A tyrosine on one of the target's helices lay at the centre of the binding site, with apolar side chains to one side and a lysine-rich patch to the other. The target was an RNase III domain-containing protein from unclassified Bacillota, possibly a single domain of it, and the binder was a 64-residue minibinder. All structures and binding effects described here were computed, and only experiment could confirm them.

Target sequence: MDLFEEWIMKDNELIEYALTDKSYKSVYSKEHHENLPKNKTNFELATYGDAILKMCIMEILYDNKIEKPTEEKKKYESNKALVLIAEKYDLIKNIKTDGNRVNNYDYDNKKNKSKKGNKCKYIATCVEAIIAAIYINTGNLYKLKELICSWMNYIDKKEM

Starting binder sequence: NENERAVYYILFMVDLKIEKILKKANGGDDDDDDDDDDDDDDDPEEIIEGYLELNKMIIEKFLN

In silico complex, binder last:
Amino acid sequence: MDLFEEWIMKDNELIEYALTDKSYKSVYSKEHHENLPKNKTNFELATYGDAILKMCIMEILYDNKIEKPTEEKKKYESNKALVLIAEKYDLIKNIKTDGNRVNNYDYDNKKNKSKKGNKCKYIATCVEAIIAAIYINTGNLYKLKELICSWMNYIDKKEM
Amino acid sequence: NENERAVYYILFMVDLKIEKILKKANGGDDDDDDDDDDDDDDDPEEIIEGYLELNKMIIEKFLN
């Protein structure tokens, strides 16, 4: 059981927020006749997780002396890559949404010329938010880098 | 100090996001919101408050 698998099942306030997609606010309001309390979705957390993920990937690529690290980094932080990670942990079923979200990566995004783009982005947002929740709770950047390194290897193998 | 450097980088990236939100709220380049069916026009003050609360939590935990 790795660090991510350990934390996604914890009874923890930040994990609860990380599992709460922005679309869930409308469901909450309808059921409770009040607004979801402020900052109780993954929107803000995902910003921190994105920063942590980018930093860790770049450090790993530089440590491995990759020739084009900025270009190579894009492979591991893409929505496609993060959906593969979410599928690895069976995470998607646990994300609170309004029920209208797509559960799979849509490779046909070329037909969608809108900047709103990727219908599976909410899954990647959740993964990023969980990274942030783990970091804020543990402060263990070393273990997070080990986890992310294992993810990069996993993503590489899935593309073979 | 590796953890302090990491925290400063994270906070810098969040500050950039906050600045982008404030620029959009002041009518900068917000005409890109014409087809924002996934952008629920959340109150920017509430969003910024969320970032500031998380920033405070991180600063108190890691930079003291």
């Amino acid at each position: 059981m790795d660090l991510f698998e350990e934390w996604i099942m914890k009874d923890n306030e930040l994990i609860e927020y990380a599992l709460t997609d922005k679309s869930y606010k409308s469901v909450y309001s309808k059921e409770h006749h009040e607004n979801l309390p402020k900052n109780k979705t993954n929107f803000e957390l995902a910003t921190y997780g994105d920063a942590i993920l980018k930093m860790c990937i770049m450090e790993i690529l530089y440590d491995n002396k990759i020739e084009k690290p900025t270009e190579e980094k894009k492979k591991y932080e893409s929505n496609k890559a993060l959906v593969l990670i979410a599928e690895k942990y069976d995470l998607i079923k646990n994300i609170k949404t309004d029920g209208n979200r797509v559960n799979n990566y849509d490779y046909d995004n070329k037909k969608n010329k809108s900047k709103k783009g990727n219908k599976c982005k909410y899954i990647a947002t959740c993964v990023e938010a969980i990274i942030a929740a783990i970091y804020i709770n543990t402060g263990n950047l070393y273990k997070l880098k080990e986890l992310i390194c294992s993810w990069m290897n996993y993503i590489d193998k899935k593309e073979m | 100090n590796e953890n302090e450097r990491a925290v400063y980088y994270i906070l810098f990236m969040v500050d950039l996001k906050i600045e982008k939100i404030l620029k959009k709220a002041n009518g900068g380049d917000d005409d890109d919101d014409d087809d924002d069916d996934d952008d629920d026009d959340d109150d920017p003050e509430e969003i910024i408050e969320g970032y500031l609360e998380l920033n405070k939590m991180i600063i108190e935990k890691f930079l003291n």

The binder had two helices joined by an aspartate-rich loop. Its Ile10 and Val14 on the first helix, and Tyr51, Leu54, Asn55 and Ile58 on the second, surrounded that central tyrosine, target Tyr48. The first helix also covered target Ala51 and Met55, the second reached target Ile136, and loop residue Asp42 formed salt bridges with target Lys22 and Lys25. Every swap was made in the binder, on the running best, beginning with this starting design.

Introduced into the binder, D35E gave a predicted affinity that was conserved. Asp35 had rested against target Lys116, whereas the longer glutamate only grazed target Lys121. Both side chains are acidic, and this loop position seemed to have no firmly held partner. The swap was not kept.

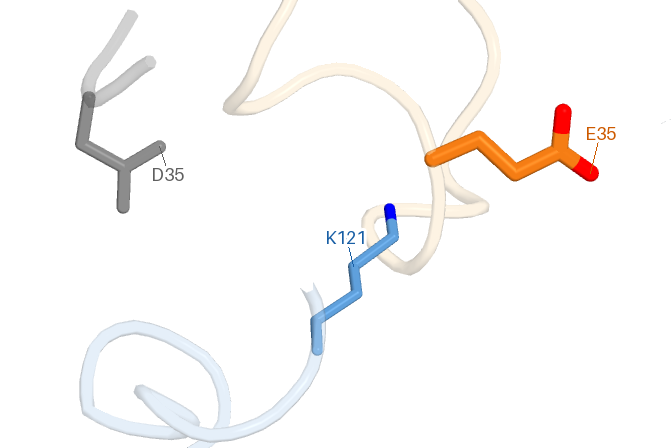
D35E near target Lys121, with the old binder laid onto the new pose, the old side chain in gray, the new one in orange and target residues in blue. These views use one predicted model apiece and draw its polar contacts as dashes; the discussion ignores those that don't recur across predictions.

Computed against the running best, D37S was flat for binding. Neither aspartate nor serine held a lasting contact with the target, so one charge fewer in this very acidic loop apparently mattered little. Asp37 was retained.

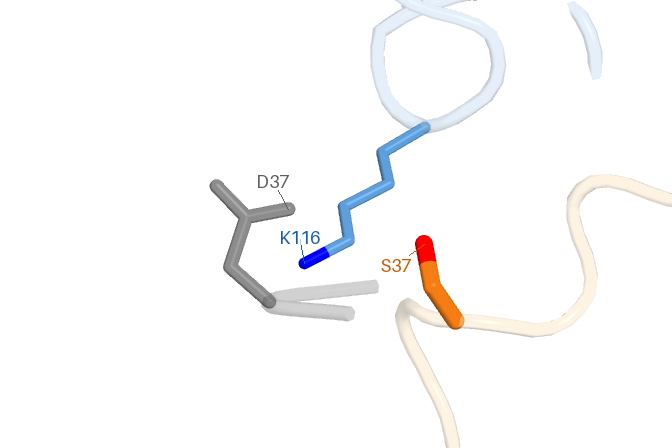
D37S near target Lys116, with the old binder laid onto the new pose.

The predicted outcome of K61W was a large loss of binding. Lys61, near the end of the second helix, had hydrogen-bonded to the backbone of target Ile136 and Asn137, and the mutant could not be placed reliably on the target. A flexible amine suits exposed backbone carbonyls, and the rigid, bulky indole probably could not take its place. Lys61 stayed.

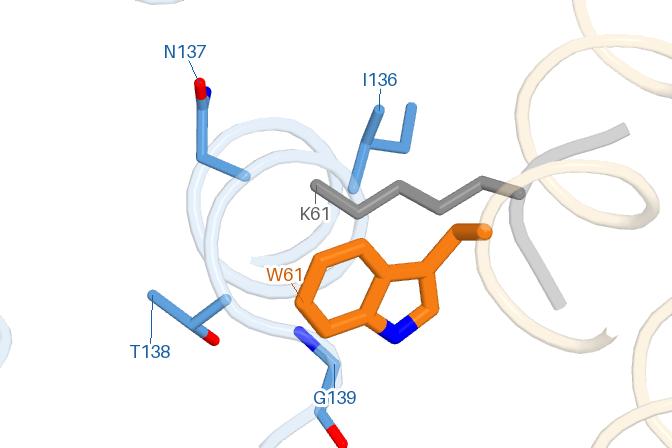
K61W beside target Ile136, Asn137, Thr138 and Gly139.

For the D39L mutant, the predicted affinity improved. Asp39 had no persistent partner, but leucine lay against target Phe43, plausibly giving that aromatic ring apolar cover that a carboxylate could not. Binder Asp38 also gained a backbone hydrogen bond with target Lys22, and binder Leu54 reached target Asn39. This mutant became the running best.

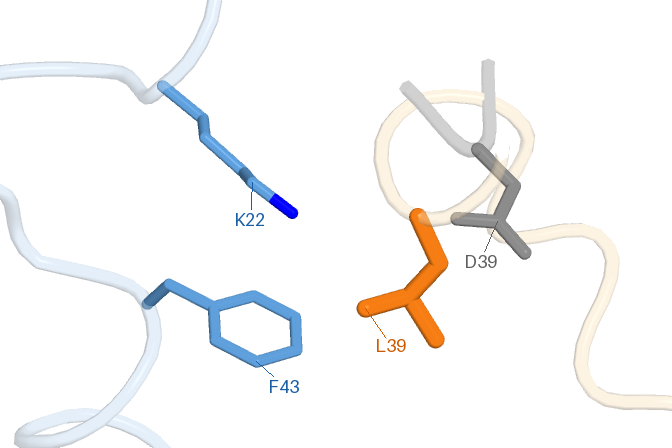
D39L with target Lys22 and Phe43.

Introduced together, A6Y, D38N and K61V gave a predicted affinity that was severely compromised. Tyr6 extended beyond target Met55 to Leu141 and hydrogen-bonded to Glu59, but binder Asn3 lost its bond to the target Gly139 backbone and binder Ile10 lost target Tyr135. Asn38 only brushed target Lys22, and Val61 traded a hydrogen bond to the target Ile136 backbone for apolar contact with Tyr135 and Ile136. Losing Lys61 was a plausible cause, given K61W, but the swaps were not separated and none was kept.

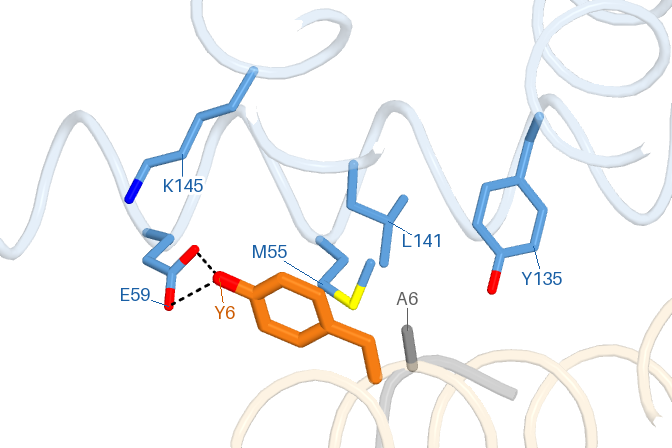
A6Y among target Met55, Glu59, Tyr135, Leu141 and Lys145.

The computed comparison of I47W, G50S and I58F with the running best was strongly negative for binding. All three enlarged side chains on the second helix. Trp47 spread from target Phe43 to Lys38 and Glu44, Ser50 hydrogen-bonded to target Glu44 where glycine had bonded to Asn39, and Phe58 added target Tyr135 to its contacts with Tyr48 and Ile136. Meanwhile binder Glu53 and Leu54 both lost target Asn39, suggesting that the combined bulk disturbed the seating of the helix. The mutant was discarded.

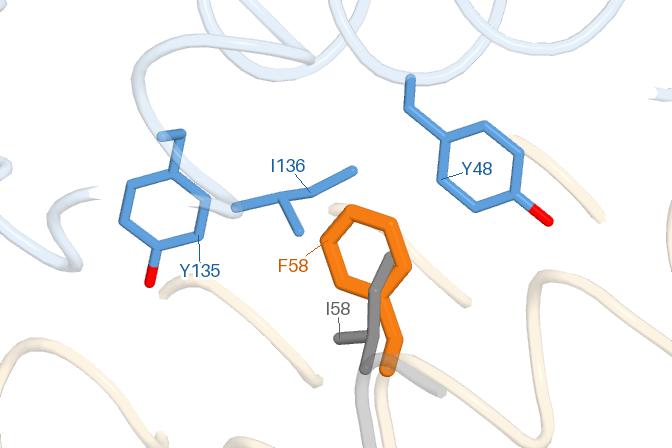
I58F with target Tyr48, Tyr135 and Ile136.

The outcome of E49L was a predicted loss of binding. Glu49, on the second helix, had formed a salt bridge with target Lys38, and the uncharged leucine found no lasting partner. Binder Asp42 picked up Lys38 but released target Lys22, which also lost its bond with binder Asp38. The loop thus seemed unable to replace the missing acid without a cost elsewhere, and Glu49 was retained.

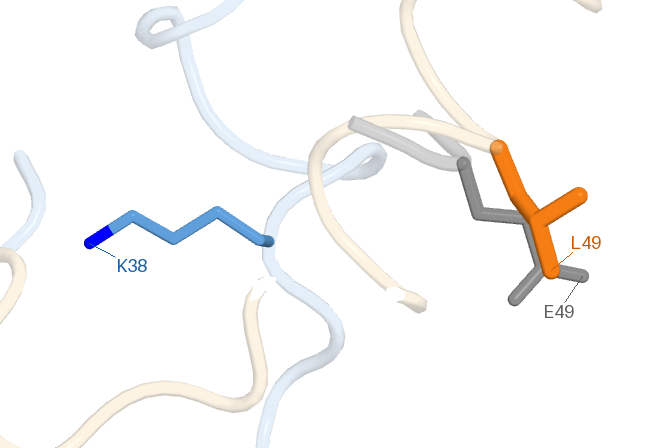
E49L beside target Lys38.

For the mutant combining A6M, D42E and L54Y, the modelled affinity improved. Where alanine had reached only target Met55, the flexible Met6 also met Ile52, Tyr135 and Leu141, an apolar group well matched to it. Tyr54 kept leucine's contacts with target Asn39, Glu44, Leu45 and Tyr48 and added a hydrogen bond to the Asn39 backbone, while binder Gly50 lost its bond to that residue. Glu42 bridged to target Lys25 alone, and binder Asp38 now paired with target Lys22. No single swap could be credited, and all three entered the running best.

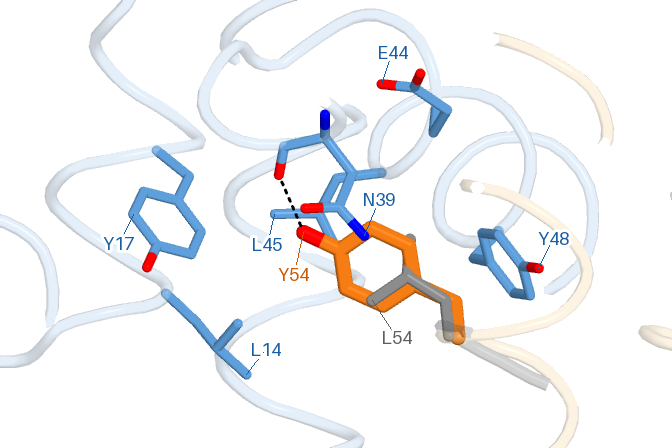
L54Y among target Leu14, Tyr17, Asn39, Glu44, Leu45 and Tyr48.

Introduced into the binder, Y51A gave a sharply reduced predicted affinity. Tyr51 had lain across target Glu44, Thr47 and Tyr48, with a hydrogen bond to Thr47 and a backbone hydrogen bond with Tyr48. With alanine, no dependable binding arrangement emerged, probably because a methyl group left the middle of the interface unfilled. Tyr51 stayed.

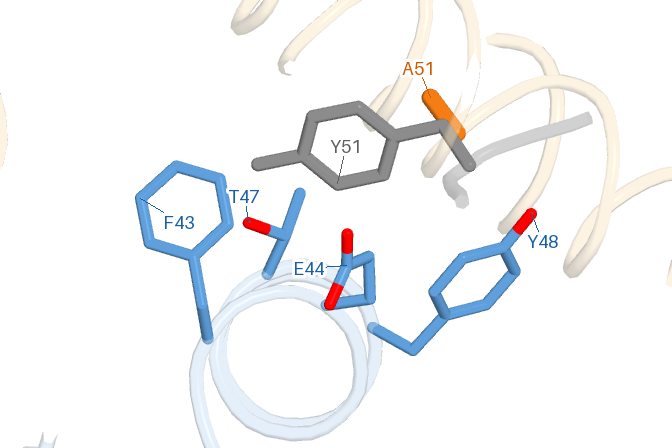
Y51A with target Phe43, Glu44, Thr47 and Tyr48.

Computed against the running best, Y9F was neutral for binding. Phenylalanine covered target Ala51 and Met55 from the first helix just as tyrosine had, suggesting that the hydroxyl was dispensable. The salt bridge between binder Asp38 and target Lys22 disappeared without evident cost. The swap was not adopted.

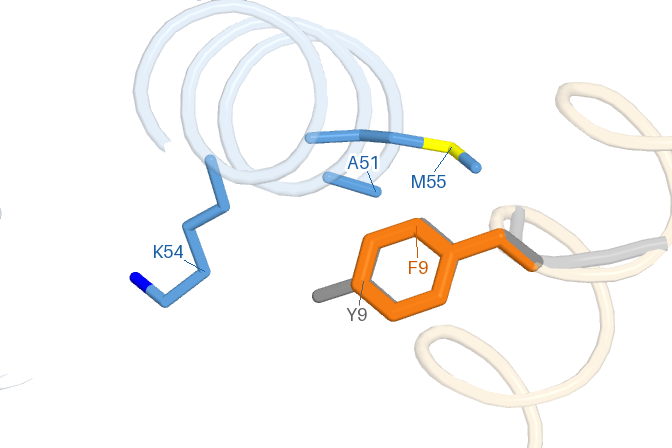
Y9F with target Ala51, Lys54 and Met55.

The predicted outcome of M13E was no real change in binding. Glutamate touched target Ala51 as methionine had, perhaps through its methylene groups, so this first-helix position did not appear to need a fully apolar residue. Met13 remained.

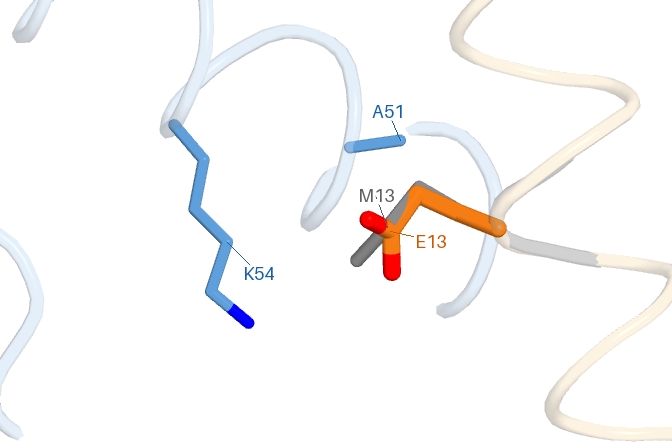
M13E with target Ala51 and Lys54.

For the I10L mutant, the computed affinity held steady. Leucine occupied the same place among target Tyr48, Ile52 and Tyr135, which seemed to accept either branching pattern. Nearby, binder Arg5 left target Met55, and binder Glu2 came against target Leu141 and close to the like-charged Glu59. Ile10 was retained.

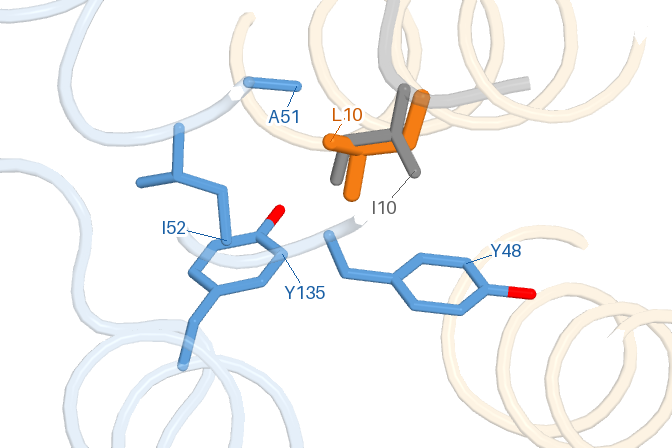
I10L among target Tyr48, Ala51, Ile52 and Tyr135.

Introduced together, E2A, Y9F and K17A gave a predicted affinity that was heavily compromised. The alanines removed Glu2's salt bridge with target Lys145 and Lys17's contact with target Thr47. The binder shifted, Phe9 kept target Met55 but not Ala51, and binder Glu42 lost target Lys25. Since Y9F alone had been tolerated, one or both alanines probably loosened the first helix. None of the swaps was kept.

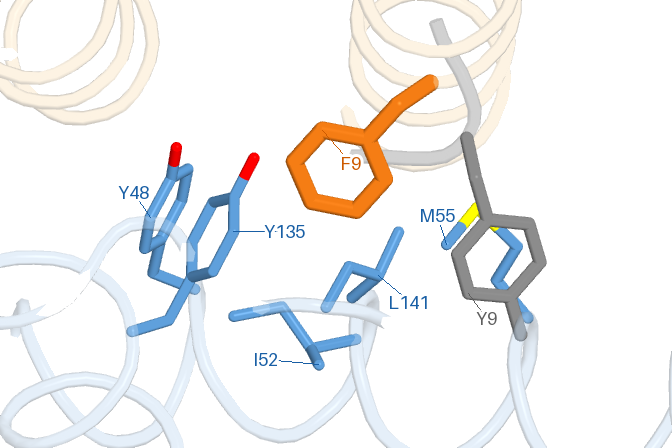
Y9F with target Tyr48, Ile52, Met55, Tyr135 and Leu141, the old binder laid onto the new pose.

The computed comparison of D38Y with the running best was flat for binding. Asp38 had touched target Phe43 and held target Lys22 through a salt bridge and a backbone hydrogen bond, whereas tyrosine simply leaned on Lys22. Either the ring made up the difference or those loop interactions contributed little. Asp38 stayed.

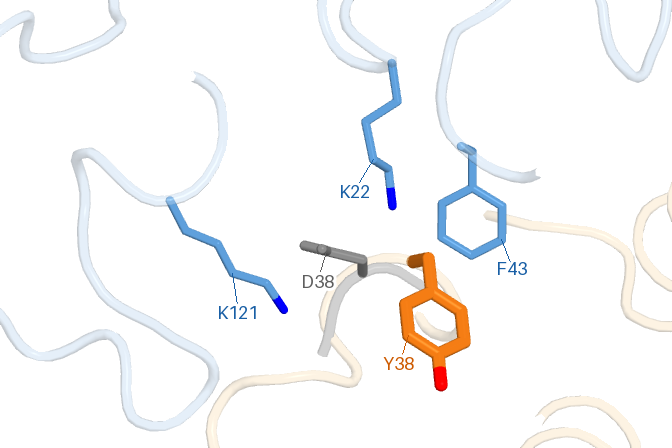
D38Y with target Lys22, Phe43 and Lys121.

The outcome of D35E, L39K and Y51L together was a predicted loss of binding. Glu35 touched target Asn118, while Lys39 gave up leucine's contact with target Phe43. Leu51 preserved tyrosine's packing and its backbone hydrogen bond with target Tyr48, but had no hydroxyl for target Thr47, and binder Lys61 lost its bond to target Asn137. D35E had been neutral earlier, making the other two swaps the likelier causes. The mutant was dropped.

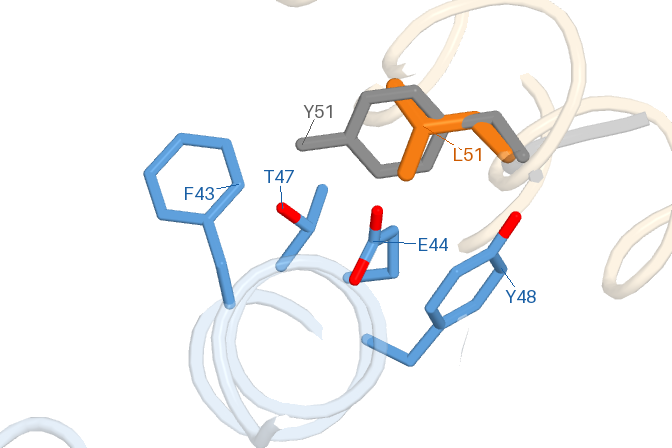
Y51L with target Phe43, Glu44, Thr47 and Tyr48.

For the mutant carrying Y9F, K23L and D40L, the predicted affinity was essentially unchanged. Phe9 again covered target Ala51 and Met55. Position 23 on the first helix and position 40 in the loop made no lasting target contact before or after, so the leucines apparently had nothing to bury themselves against. The running best stood.

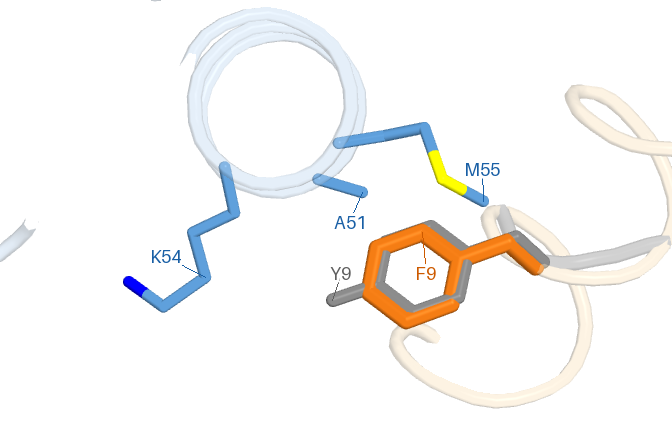
Y9F beside target Ala51, Lys54 and Met55.

Introduced together, M13F, K17V and E53I gave a far weaker predicted affinity. Met13 had touched target Ala51, Lys17 had touched Thr47, and Glu53 had hydrogen-bonded to Asn39. The mutant had no reliable placement, so its new contacts could not be read. Like the alanine mutant it lacked Lys17, but added bulk at position 13 or the loss of Glu53's polar group could equally have been responsible. It was not carried forward.

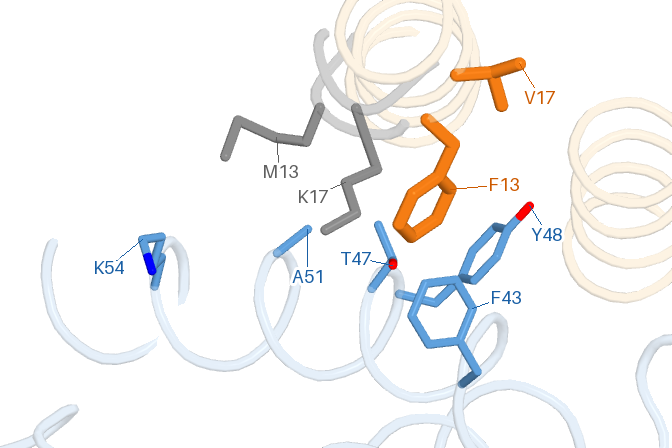
M13F and K17V with target Phe43, Thr47, Tyr48, Ala51 and Lys54, the mutant laid onto the earlier design's pose.

Computed against the running best, the combination of M13E, D37E and I47L left binding about the same. Glu13 again met target Ala51, and Glu37 lost aspartate's faint contact with target Lys22. Leu47 kept target Phe43 and added Glu44, consistent with room there for either medium-sized aliphatic residue. These swaps were not adopted.

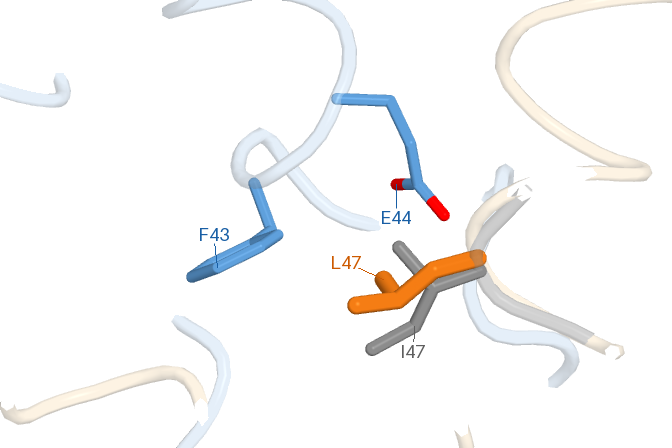
I47L with target Phe43 and Glu44.

The best design overall carried D39L together with A6M, D42E and L54Y. It was predicted to bind better than the starting design, and its interface was modelled with confidence.

Final binder sequence: NENERMVYYILFMVDLKIEKILKKANGGDDDDDDDDDDLDDEDPEEIIEGYLEYNKMIIEKFLN

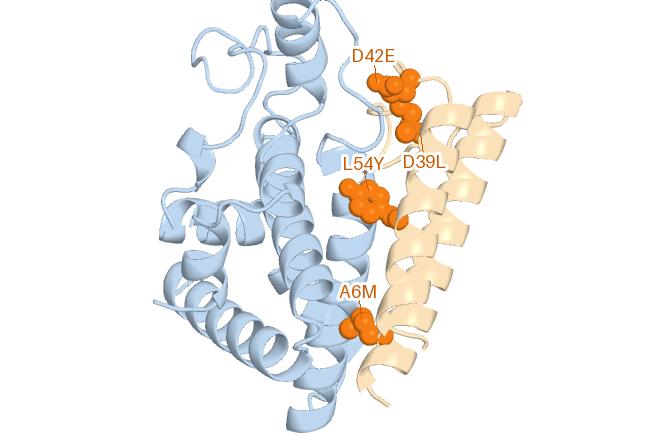
The whole final complex, with the target in pale blue, the binder in pale orange and side chains that differ from the start as orange spheres.

The predictions favored a binder that enclosed target Tyr48 between two helices, with tyrosine at binder position 51 reaching target Thr47 and isoleucine or leucine at position 10. Either tyrosine or phenylalanine served at position 9, over target Ala51 and Met55, and target Phe43 was well served by leucine at 39 and isoleucine or leucine at 47. Met6 in the apolar patch around target Met55 and Tyr54 beside target Asn39 were favored as a set with Glu42. At the edges, the predictions favored an acid at 49 for target Lys38 and lysine at 61 for the backbone of target Ile136 and Asn137. Glu2, Lys17 and Glu53 appeared worth keeping, although none was tested alone. The predictions argued against shrinking Tyr51, replacing Glu49 or Lys61 with apolar residues, and enlarging positions 47, 50 and 58 together, while the swaps tried at 23, 35, 37, 38 and 40 offered no gain.